Biochemist: Here are the two sequences. The target is a 2Fe-2S iron-sulfur cluster binding domain-containing protein from Paraburkholderia elongata: MSNINPIENQPHAESVLADVQTVASLVLTTREGLTHRLEARPGLSVMEIIRDAGIDELLALCGGSCSCATCHVYIDPEFEGRLGRMSDDENDLLDAASNRKANSRLSCQLLFRDELEGLKVTIAQD
The binder is a 90-residue minibinder, and the starting design reads: SNPLKEQAKAMIELTRSLIRLMRSPSSEEDHRRIRRLERILRENEEILRRLEREASERERREAEEEMRELARLMEELRRVEREYRRRYGQ

Co-folded model of the target and the binder:
């Protein structure tokens, strides 16, 4: 309820109420099309942020060791220039997935940083 | 949804990709990809065993088709792996 409200329907708290480290966020779209705004702390992976919010739809079965594709997401192209490069392991895992798209990433390989404020992430389809 | 079914589906894709690479590696890069995918598949097998133990009866029924296909593919992989090792690794 609190940080899972639809973005366009949730009045935002005034920035004056935030302490010096404003609560950064990312926007997750589930396979069903539901949009969740999730609290995001720098230093956590995108996978950890989604899992910590209780979104069990993102399975992340390997726990972020870059050994599975169950944390597969699509990143809104608006953010592509701000992402780190994909490793060979990540690329090989994604190549094994039949649902890979140009904007595919493994969410465990994306560390959240301030430049990624408002990152738009969609859980990959089957 | 059903974690066992989803894990099985992911492993089906991974196993198919590994079989394809082992049958027709075309470069040293492909041999490196094979080694990475083999490690990854082993880790996924451990996850699958845990999920199988934890699954409800409904989850097992819903995943039955995927689990059968995965078992078939894993058996095929064992045969392909022996051939690959004979030709390239041993």
């Amino acid at each position: 309820m609190s940080n899972i409200n639809p973005i366009e329907n949730q009045p935002h708290a005034e920035s004056v109420l935030a302490d010096v480290q404003t609560v950064a966020s990312l926007v997750l779209t589930t396979r069903e099309g539901l949009t969740h705004r999730l609290e995001a702390r720098p230093g956590l992976s995108v996978m950890e942020i989604i899992r910590d919010a209780g979104i069990d739809e993102l399975l992340a079965l390997c726990g972020g060791s870059c050994s599975c594709a169950t944390c597969h997401v699509y990143i809104d192209p608006e953010f592509e220039g701000r992402l780190g490069r994909m490793s060979d392991d990540e690329n090989d895992l994604l190549d094994a997935a039949s649902n890979r798209k140009a904007n595919s990433r493994l969410s465990c390989q994306l560390l959240f940083r301030d430049e990624l404020e408002g990152l738009k992430v969609t859980i990959a389809q089957d | 949804s059903n974690p066992l079914k989803e894990q099985a589906k992911a492993m089906i894709e991974l196993t198919r990709s590994l079989i394809r690479l082992m049958r027709s590696p075309s470069s040293e890069e492909d041999h490196r990809r094979i080694r990475r995918l083999e490690r990854i598949l082993r880790e996924n097998e451990e996850i699958l065993r845990r999920l199988e133990r934890e699954a409800s009866e409904r989850e097992r029924r819903e995943a039955e088709e995927e689990m059968r296909e995965l078992a078939r593919l894993m058996e095929e992989l064992r045969r392909v792996e022996r051939e690959y090792r004979r030709r390239y690794g041993q």
Where on the target does it sit?

Structural biologist: On two neighboring surfaces. One is an acidic helix with D88, D89, D92 and D95, plus the greasy L93 and small A96. The other is a run of loops from L59 to T70, including L61, C62, S67 and C68. Target residues A97, S98 and D126 lie at the edge. Everything here, structures and outcomes alike, is computed, not measured.

Biochemist: And which binder residues face that site at the start?

Structural biologist: Binder helix 1 brings E6, Q7, K9, E13 and S17. Helix 2 brings R33, R36 and R39 toward the target's aspartates, with I40, E43, N44 and I47 nearer its loops.

Biochemist: Round 1 pairs E13Y in helix 1 with I47V in helix 2. One trades an acid for a large aromatic, the other trims a greasy side chain. What happens?

Structural biologist: Predicted affinity is lower, so the starting design remains the best so far. E13 hydrogen-bonds to the target's S98, both side chain and backbone, and I47 rests against L61 and C62. The model can't place the variant reliably, so there are no new contacts to read. Tyrosine lacks the acid's charge and valine is smaller than isoleucine, but the pair can't be separated.

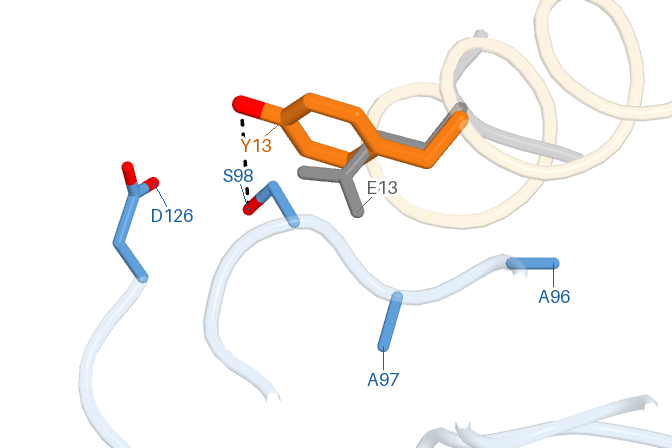
Close-up of E13Y, old side chain in gray and new one in orange, with target residues A96, A97, S98 and D126 in blue. Dashes in these pictures mark polar contacts in a single prediction; the discussion ignores those that don't recur across predictions.

Biochemist: Round 2 has two swaps in helix 1: E6N, which removes a negative charge, and S17W, which puts a very large side chain where a small one was.

Structural biologist: This one is predicted to bind much worse, and the starting design stays in place. E6 lies against the target's L59, with its charge uncomfortably near D126; S17 sits against A96. Again the variant's pose is unreliable. Tryptophan's bulk may be hard to fit beside A96, though E6N could share the blame.

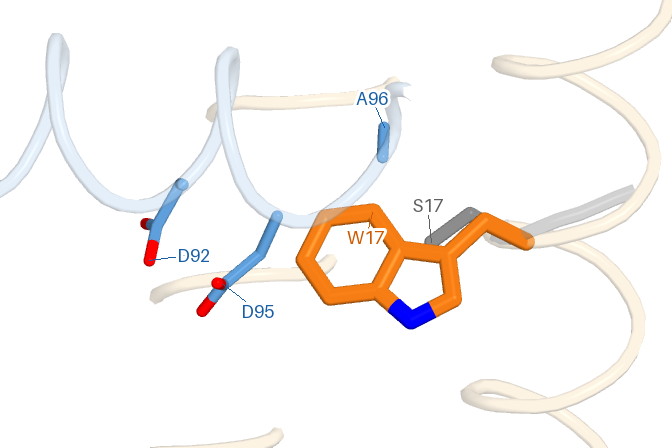
Close-up of S17W, the variant laid onto the earlier design's pose, with target residues D92, D95 and A96.

Biochemist: Round 3 is E13N in helix 1 with I40F in helix 2: a shorter, uncharged side chain in one place, an aromatic ring in the other.

Structural biologist: Predicted affinity is much higher, and both swaps carry forward in the new best design so far. N13 gives up E13's hydrogen bonds to S98 and only grazes A96, A97 and S98. F40 keeps I40's contacts with S67 and L93 and adds D89. The larger greasy ring probably covers more of the target, but the gain belongs to the pair.

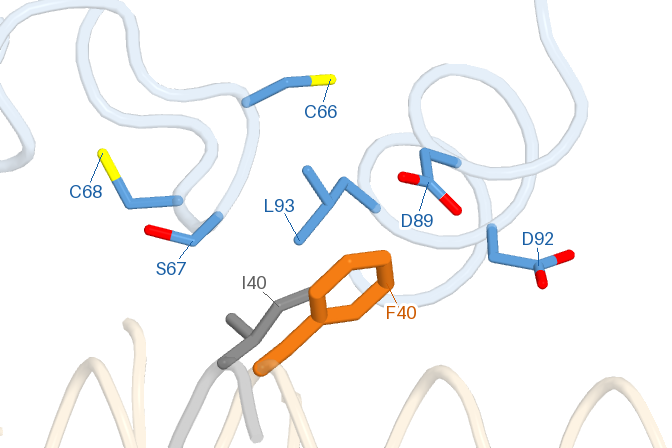
Close-up of I40F, with target residues C66, S67, C68, D89, D92 and L93.

Biochemist: Round 4 combines three: E6P in helix 1, then L37V and E43Y in helix 2.

Structural biologist: The trio is predicted to bind much worse and is dropped. P6 still touches the target's L59. V37 loses a faint contact with D92. Y43 keeps hold of S67, adds C62 and hydrogen-bonds to S65, while the binder's unchanged L51 comes away from L61. Proline often disturbs helices, which may contribute, but nothing here isolates one swap.

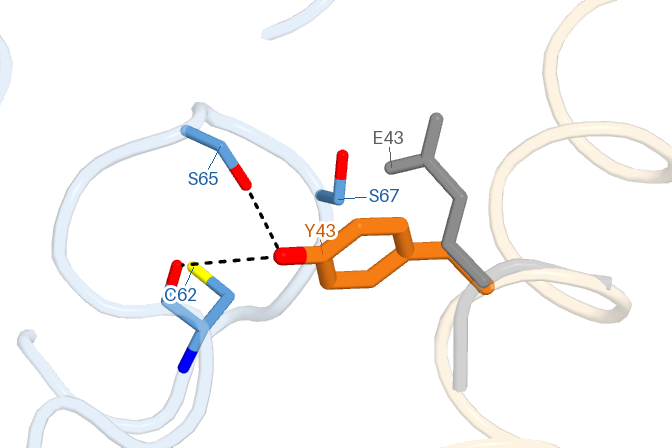
Close-up of E43Y, with target residues C62, S65 and S67.

Biochemist: Round 5 is S1Y at the loop end, N13L in helix 1 and R36Y in helix 2. That last one exchanges a positive charge for an aromatic.

Structural biologist: Predicted affinity falls a long way, and the round 3 design stands. S1 and N13 make only light contacts, with L59 and with A96 to S98. R36 does more: it lies along D88 and D89 and forms a salt bridge with D92. The variant has no trustworthy pose. Losing a positive charge beside three aspartates is a plausible cost, though three swaps moved together.

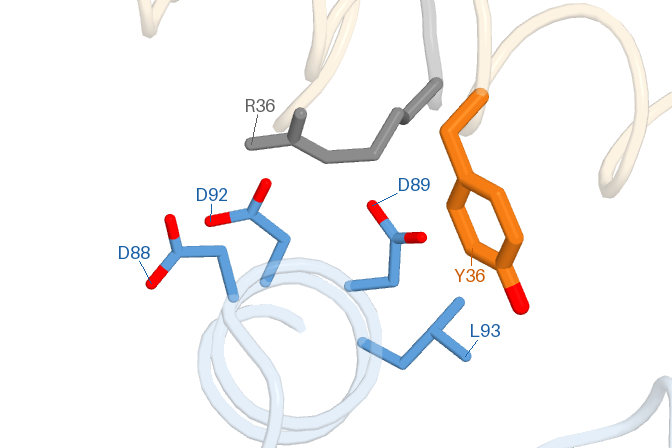
Close-up of R36Y, with target residues D88, D89, D92 and L93.

Biochemist: Round 6 is a single swap, R33K in helix 2, which keeps the positive charge.

Structural biologist: No real change in predicted affinity, so the swap isn't carried forward. R33 has only a faint contact with the target's D92, whereas K33 lies against D92 and pairs with D95. Those extra contacts bring no predicted gain. Either positive side chain seems to suit this acidic helix.

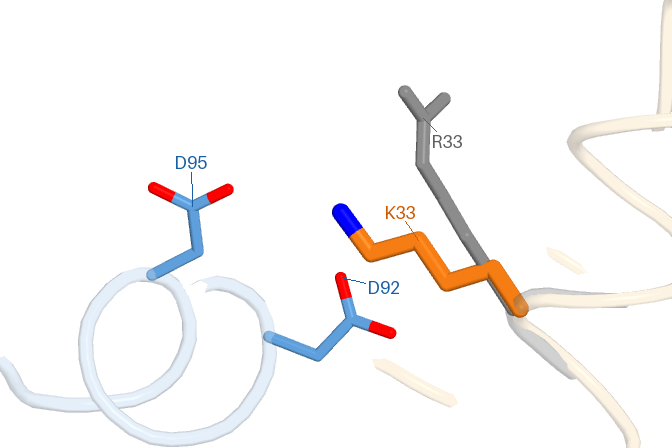
Close-up of R33K, with target residues D92 and D95.

Biochemist: Round 7 is also single: N44D in helix 2, similar in size but now negative.

Structural biologist: It is predicted to bind worse, and N44 stays. The N44 side chain hydrogen-bonds to the backbone of the target's S67. D44 loses that bond and merely brushes S67 and C68, and L51 lets go of L61. The lost hydrogen bond is the likeliest reason.

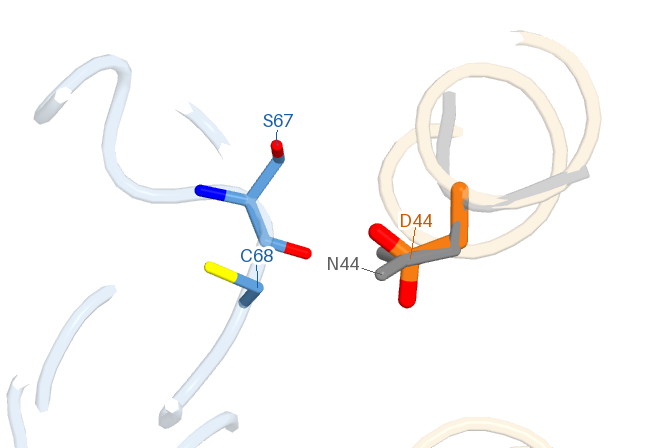
Close-up of N44D, with target residues S67 and C68.

Biochemist: Round 8 changes two helix 2 residues: F40Y, which adds a hydroxyl to the ring, and L51V, which shortens a greasy side chain.

Structural biologist: Predicted affinity is lower; the round 3 design holds. F40 touches S67, D89 and L93. Y40 gains hydrogen bonds to D89 and D92 but gives up S67. V51 loses L51's contact with L61, although the neighboring R50 now hydrogen-bonds to L61's backbone. New polar contacts don't seem to repay the lost greasy ones, and the two swaps can't be told apart.

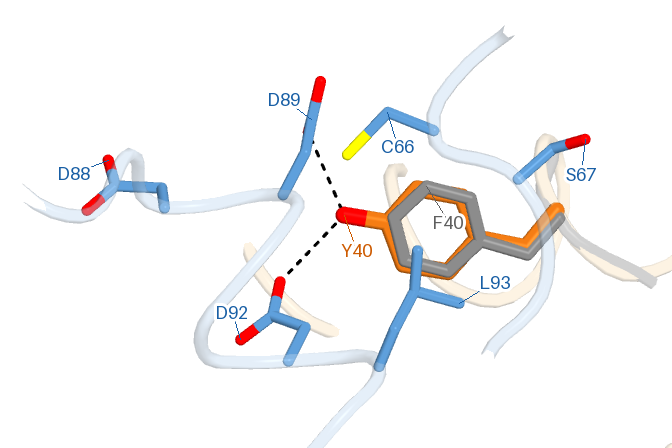
Close-up of F40Y, with target residues C66, S67, D88, D89, D92 and L93.

Biochemist: Round 9 is L37K alone in helix 2, placing a positive charge near the acidic helix.

Structural biologist: This is predicted to bind worse, so L37 remains. The leucine scarcely meets D92, while K37 hydrogen-bonds to D92's backbone. On contacts alone that looks like an improvement, so they don't explain the drop.

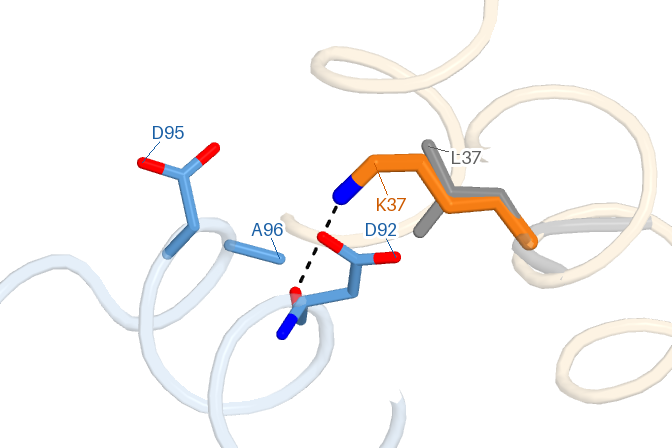
Close-up of L37K, with target residues D92, D95 and A96.

Biochemist: Round 10 is Q7V alone in helix 1: greasier, but shorter.

Structural biologist: Predicted affinity is much lower, and Q7 is kept. Q7 lies against the target's L61; V7 hardly reaches it, and L51 loses its own hold on L61. Valine is probably too short for this spot, greasy or not.

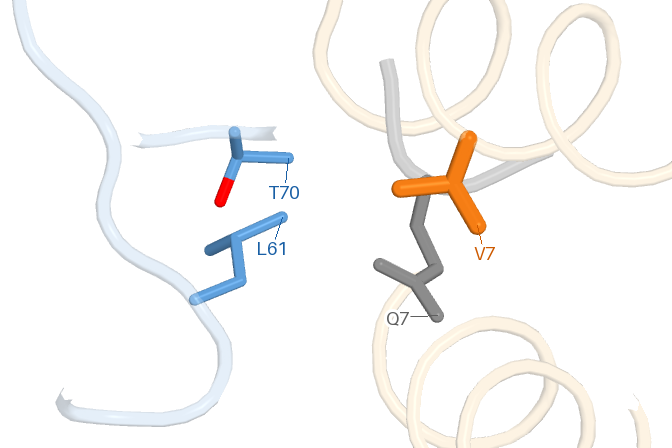
Close-up of Q7V, with target residues L61 and T70.

Biochemist: Round 11 puts together N13E and R20S in helix 1 and N44D in helix 2. So position 13 returns to its starting glutamate, and N44D comes back in new company.

Structural biologist: The trio is predicted to bind much worse, leaving the round 3 design in front. E13 recovers its hydrogen bonds to S98's side chain and backbone. Position 20 has no steady contact before or after. D44 again loses the bond to S67's backbone, and L51 leaves L61. N44D alone already lowers the prediction, so it may account for part of this; the rest is unassigned.

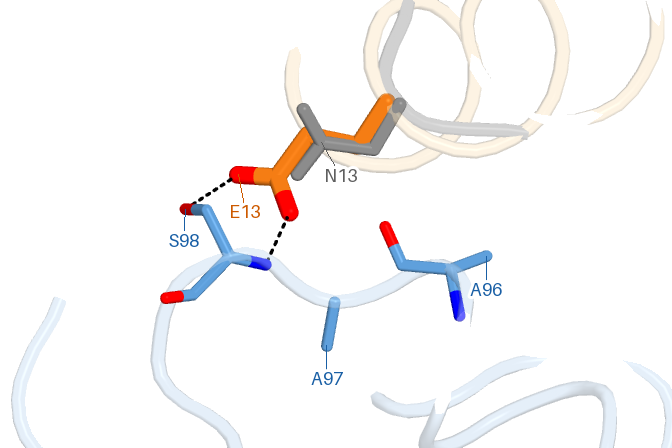
Close-up of N13E, with target residues A96, A97 and S98.

Biochemist: Round 12 is R33N alone in helix 2, shorter and without the charge.

Structural biologist: Much worse, by prediction, and R33 stays. R33's contact with D92 is slight, and the variant has no dependable pose to compare it with. Since lysine is tolerated here and asparagine isn't, a long positive side chain appears to matter more than R33's modest contact suggests.

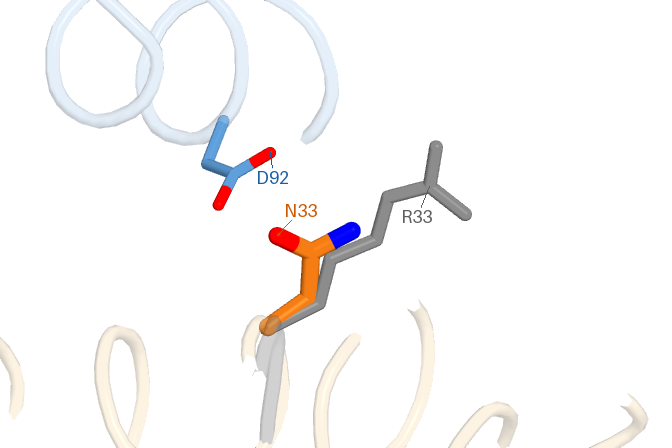
Close-up of R33N, the variant laid onto the earlier design's pose, with target residue D92.

Biochemist: Round 13 has A10D in helix 1 with R33K and N44D in helix 2. The last two have each been tried alone; A10D is new.

Structural biologist: Predicted affinity is higher, and all three swaps enter the new best design so far. A10 touches nothing steadily, but D10 lies against C68 and T70 and hydrogen-bonds to A69's backbone. K33 again pairs with D95. D44 now hydrogen-bonds to S67, which it doesn't do alone. L14 gains L93, while I47 loses L61. A10D's polar contacts are a likely source of the gain, but A10D is never tested by itself.

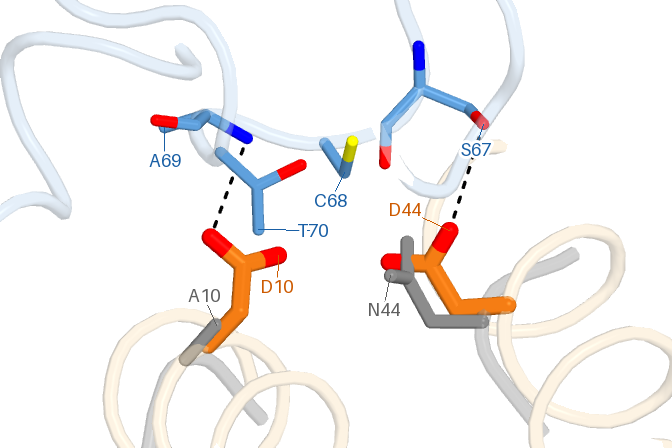
Close-up of A10D and N44D, with target residues S67, C68, A69 and T70.

Biochemist: Round 14 pairs N13Y in helix 1 with E43H in helix 2.

Structural biologist: It is predicted to bind much worse, and the round 13 design stays. Both new side chains find contacts: Y13 lies against A96, A97 and S98, and H43 keeps S67 and adds C62. Yet D10 loses everything it had with C68, A69 and T70. That loss may outweigh the gains, and either swap could be behind it.

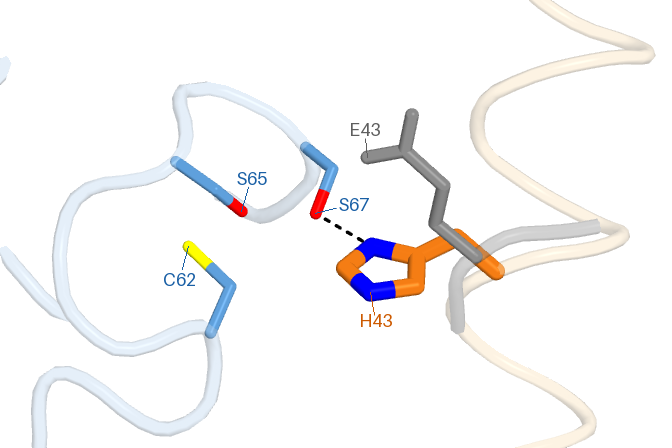
Close-up of E43H, with target residues C62, S65 and S67.

Biochemist: Round 15 is Q7M alone in helix 1: about as long as glutamine, but greasy.

Structural biologist: Predicted affinity is higher, and M7 joins the best design so far. Q7 and M7 both lie against the target's L61, so the contact itself hardly changes. A greasy side chain is probably a better match for leucine, provided it is long enough, as V7 is not.

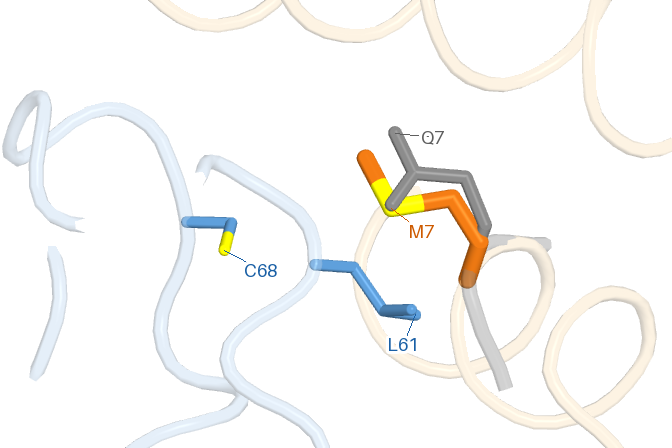
Close-up of Q7M, with target residues L61 and C68.

Biochemist: Round 16 is K9Q in helix 1, removing a positive charge, with D44E in helix 2, lengthening an acid.

Structural biologist: Predicted affinity drops sharply, and both swaps are left behind. K9 makes light contact with D126, and D44 hydrogen-bonds to S67. The variant's pose can't be trusted. Losing a positive charge near D126 could hurt, as could the longer acid; the pair doesn't say which.

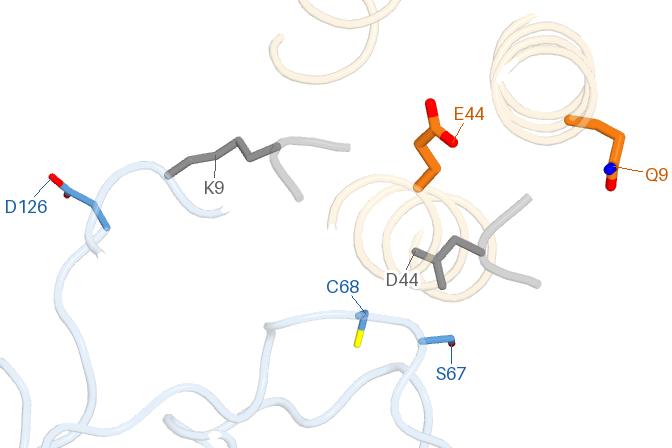
Close-up of D44E and K9Q, the variant laid onto the earlier design's pose, with target residues S67, C68 and D126.

Biochemist: Round 17 changes two helix 2 positions: K33L, greasy in place of positive, and F40Y.

Structural biologist: The pair is predicted to bind much worse, and the round 15 design holds. L33 still touches D92 but loses the salt bridge with D95. Y40 keeps F40's contacts and adds a hydrogen bond to D89. Elsewhere S17 leaves A96 and R36 no longer lies along D88. The missing positive charge is a reasonable suspect, not a proven one.

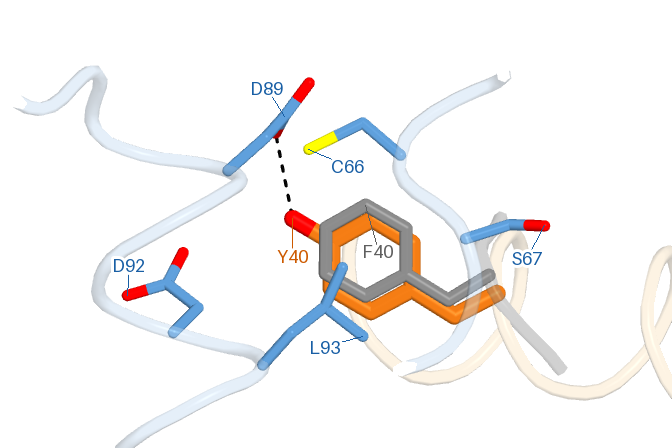
Close-up of F40Y, with target residues C66, S67, D89, D92 and L93.

Biochemist: Round 18 is R36Y by itself, without the partners it has in round 5.

Structural biologist: Much worse again in the prediction, so R36 stays. It lies along D88 and forms a salt bridge with D92, and the variant has no reliable pose. With the swap now alone, the cost is its own: tyrosine can't replace arginine's positive charge among these aspartates.

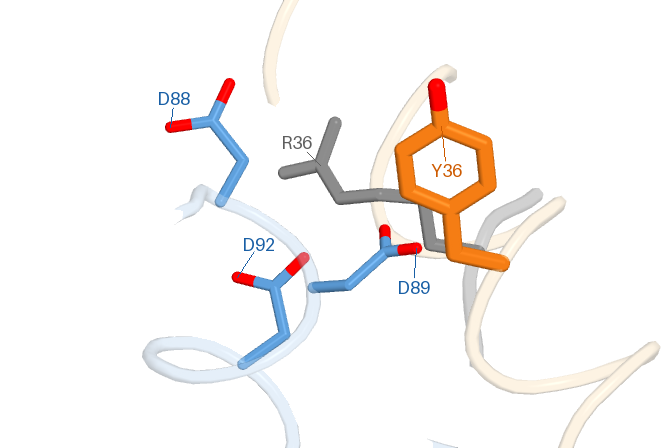
Close-up of R36Y, with target residues D88, D89 and D92.

Biochemist: Round 19 brings S26E in the loop between the helices, with F40L and D44Q in helix 2.

Structural biologist: Predicted affinity is much lower, and none of the three is kept. S26 has no steady contact. F40 covers S67, D89 and L93, and D44 hydrogen-bonds to S67. The model gives no dependable pose for the variant. Leucine lacks the aromatic ring, and glutamine lacks the acid's charge, but their shares can't be split.

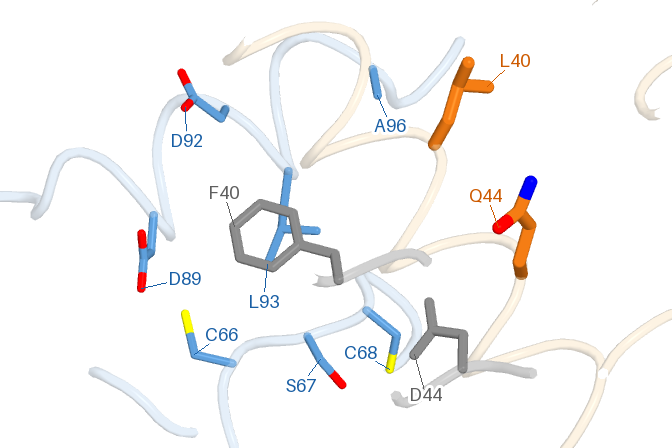
Close-up of F40L and D44Q, the variant laid onto the earlier design's pose, with target residues C66, S67, C68, D89, D92, L93 and A96.

Biochemist: So which design finishes as the best?

Structural biologist: The one from round 15, carrying Q7M, A10D, E13N, R33K, I40F and N44D. Its predicted affinity is much higher than the starting design's, and its modeled interface is confident. Whether it binds in reality is unknown. The final sequence is: SNPLKEMAKDMINLTRSLIRLMRSPSSEEDHRKIRRLERFLREDEEILRRLEREASERERREAEEEMRELARLMEELRRVEREYRRRYGQ

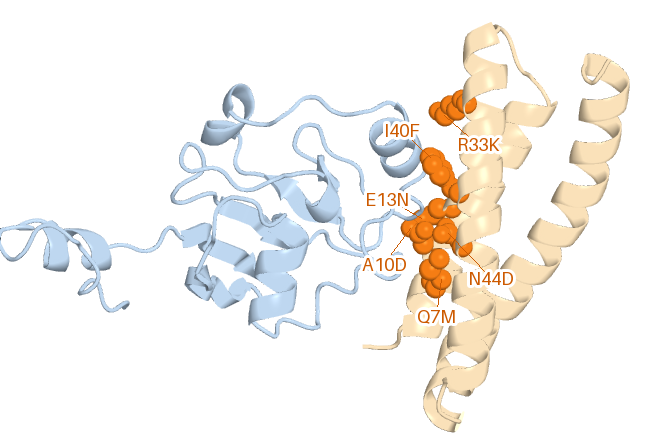
The whole final complex, target in pale blue and binder in pale orange, with the side chains that differ from the start as orange spheres.

Biochemist: What does this target want from a binder, then?

Structural biologist: The predictions favor positive charge facing the acidic helix. Position 36 wants arginine, and tyrosine fails there even alone. Position 33 accepts arginine or lysine, but not asparagine. R39 pairs with D89 throughout and is never varied.

Biochemist: And the greasy contacts?

Structural biologist: Position 7 favors a long, greasy side chain against L61: methionine over glutamine, with valine too short. Position 40 favors phenylalanine over S67, D89 and L93, although every swap there comes with others. I47 and L51 sit by C62 and L61, and trimming either to valine appears only in losing pairs. L37 is best left alone, since lysine lowers the prediction despite a new hydrogen bond.

Biochemist: What about the polar positions near the loops?

Structural biologist: D10, E43 and D44 hydrogen-bond around S67 and A69. D44 depends on its setting: worse alone, but part of the improved trio with D10 and K33. Position 13 is unsettled, because all its swaps come in company. So the predictions favor keeping the positive charges, filling the greasy spots with side chains that are long or broad enough, and not trusting an added contact to mean a better binder.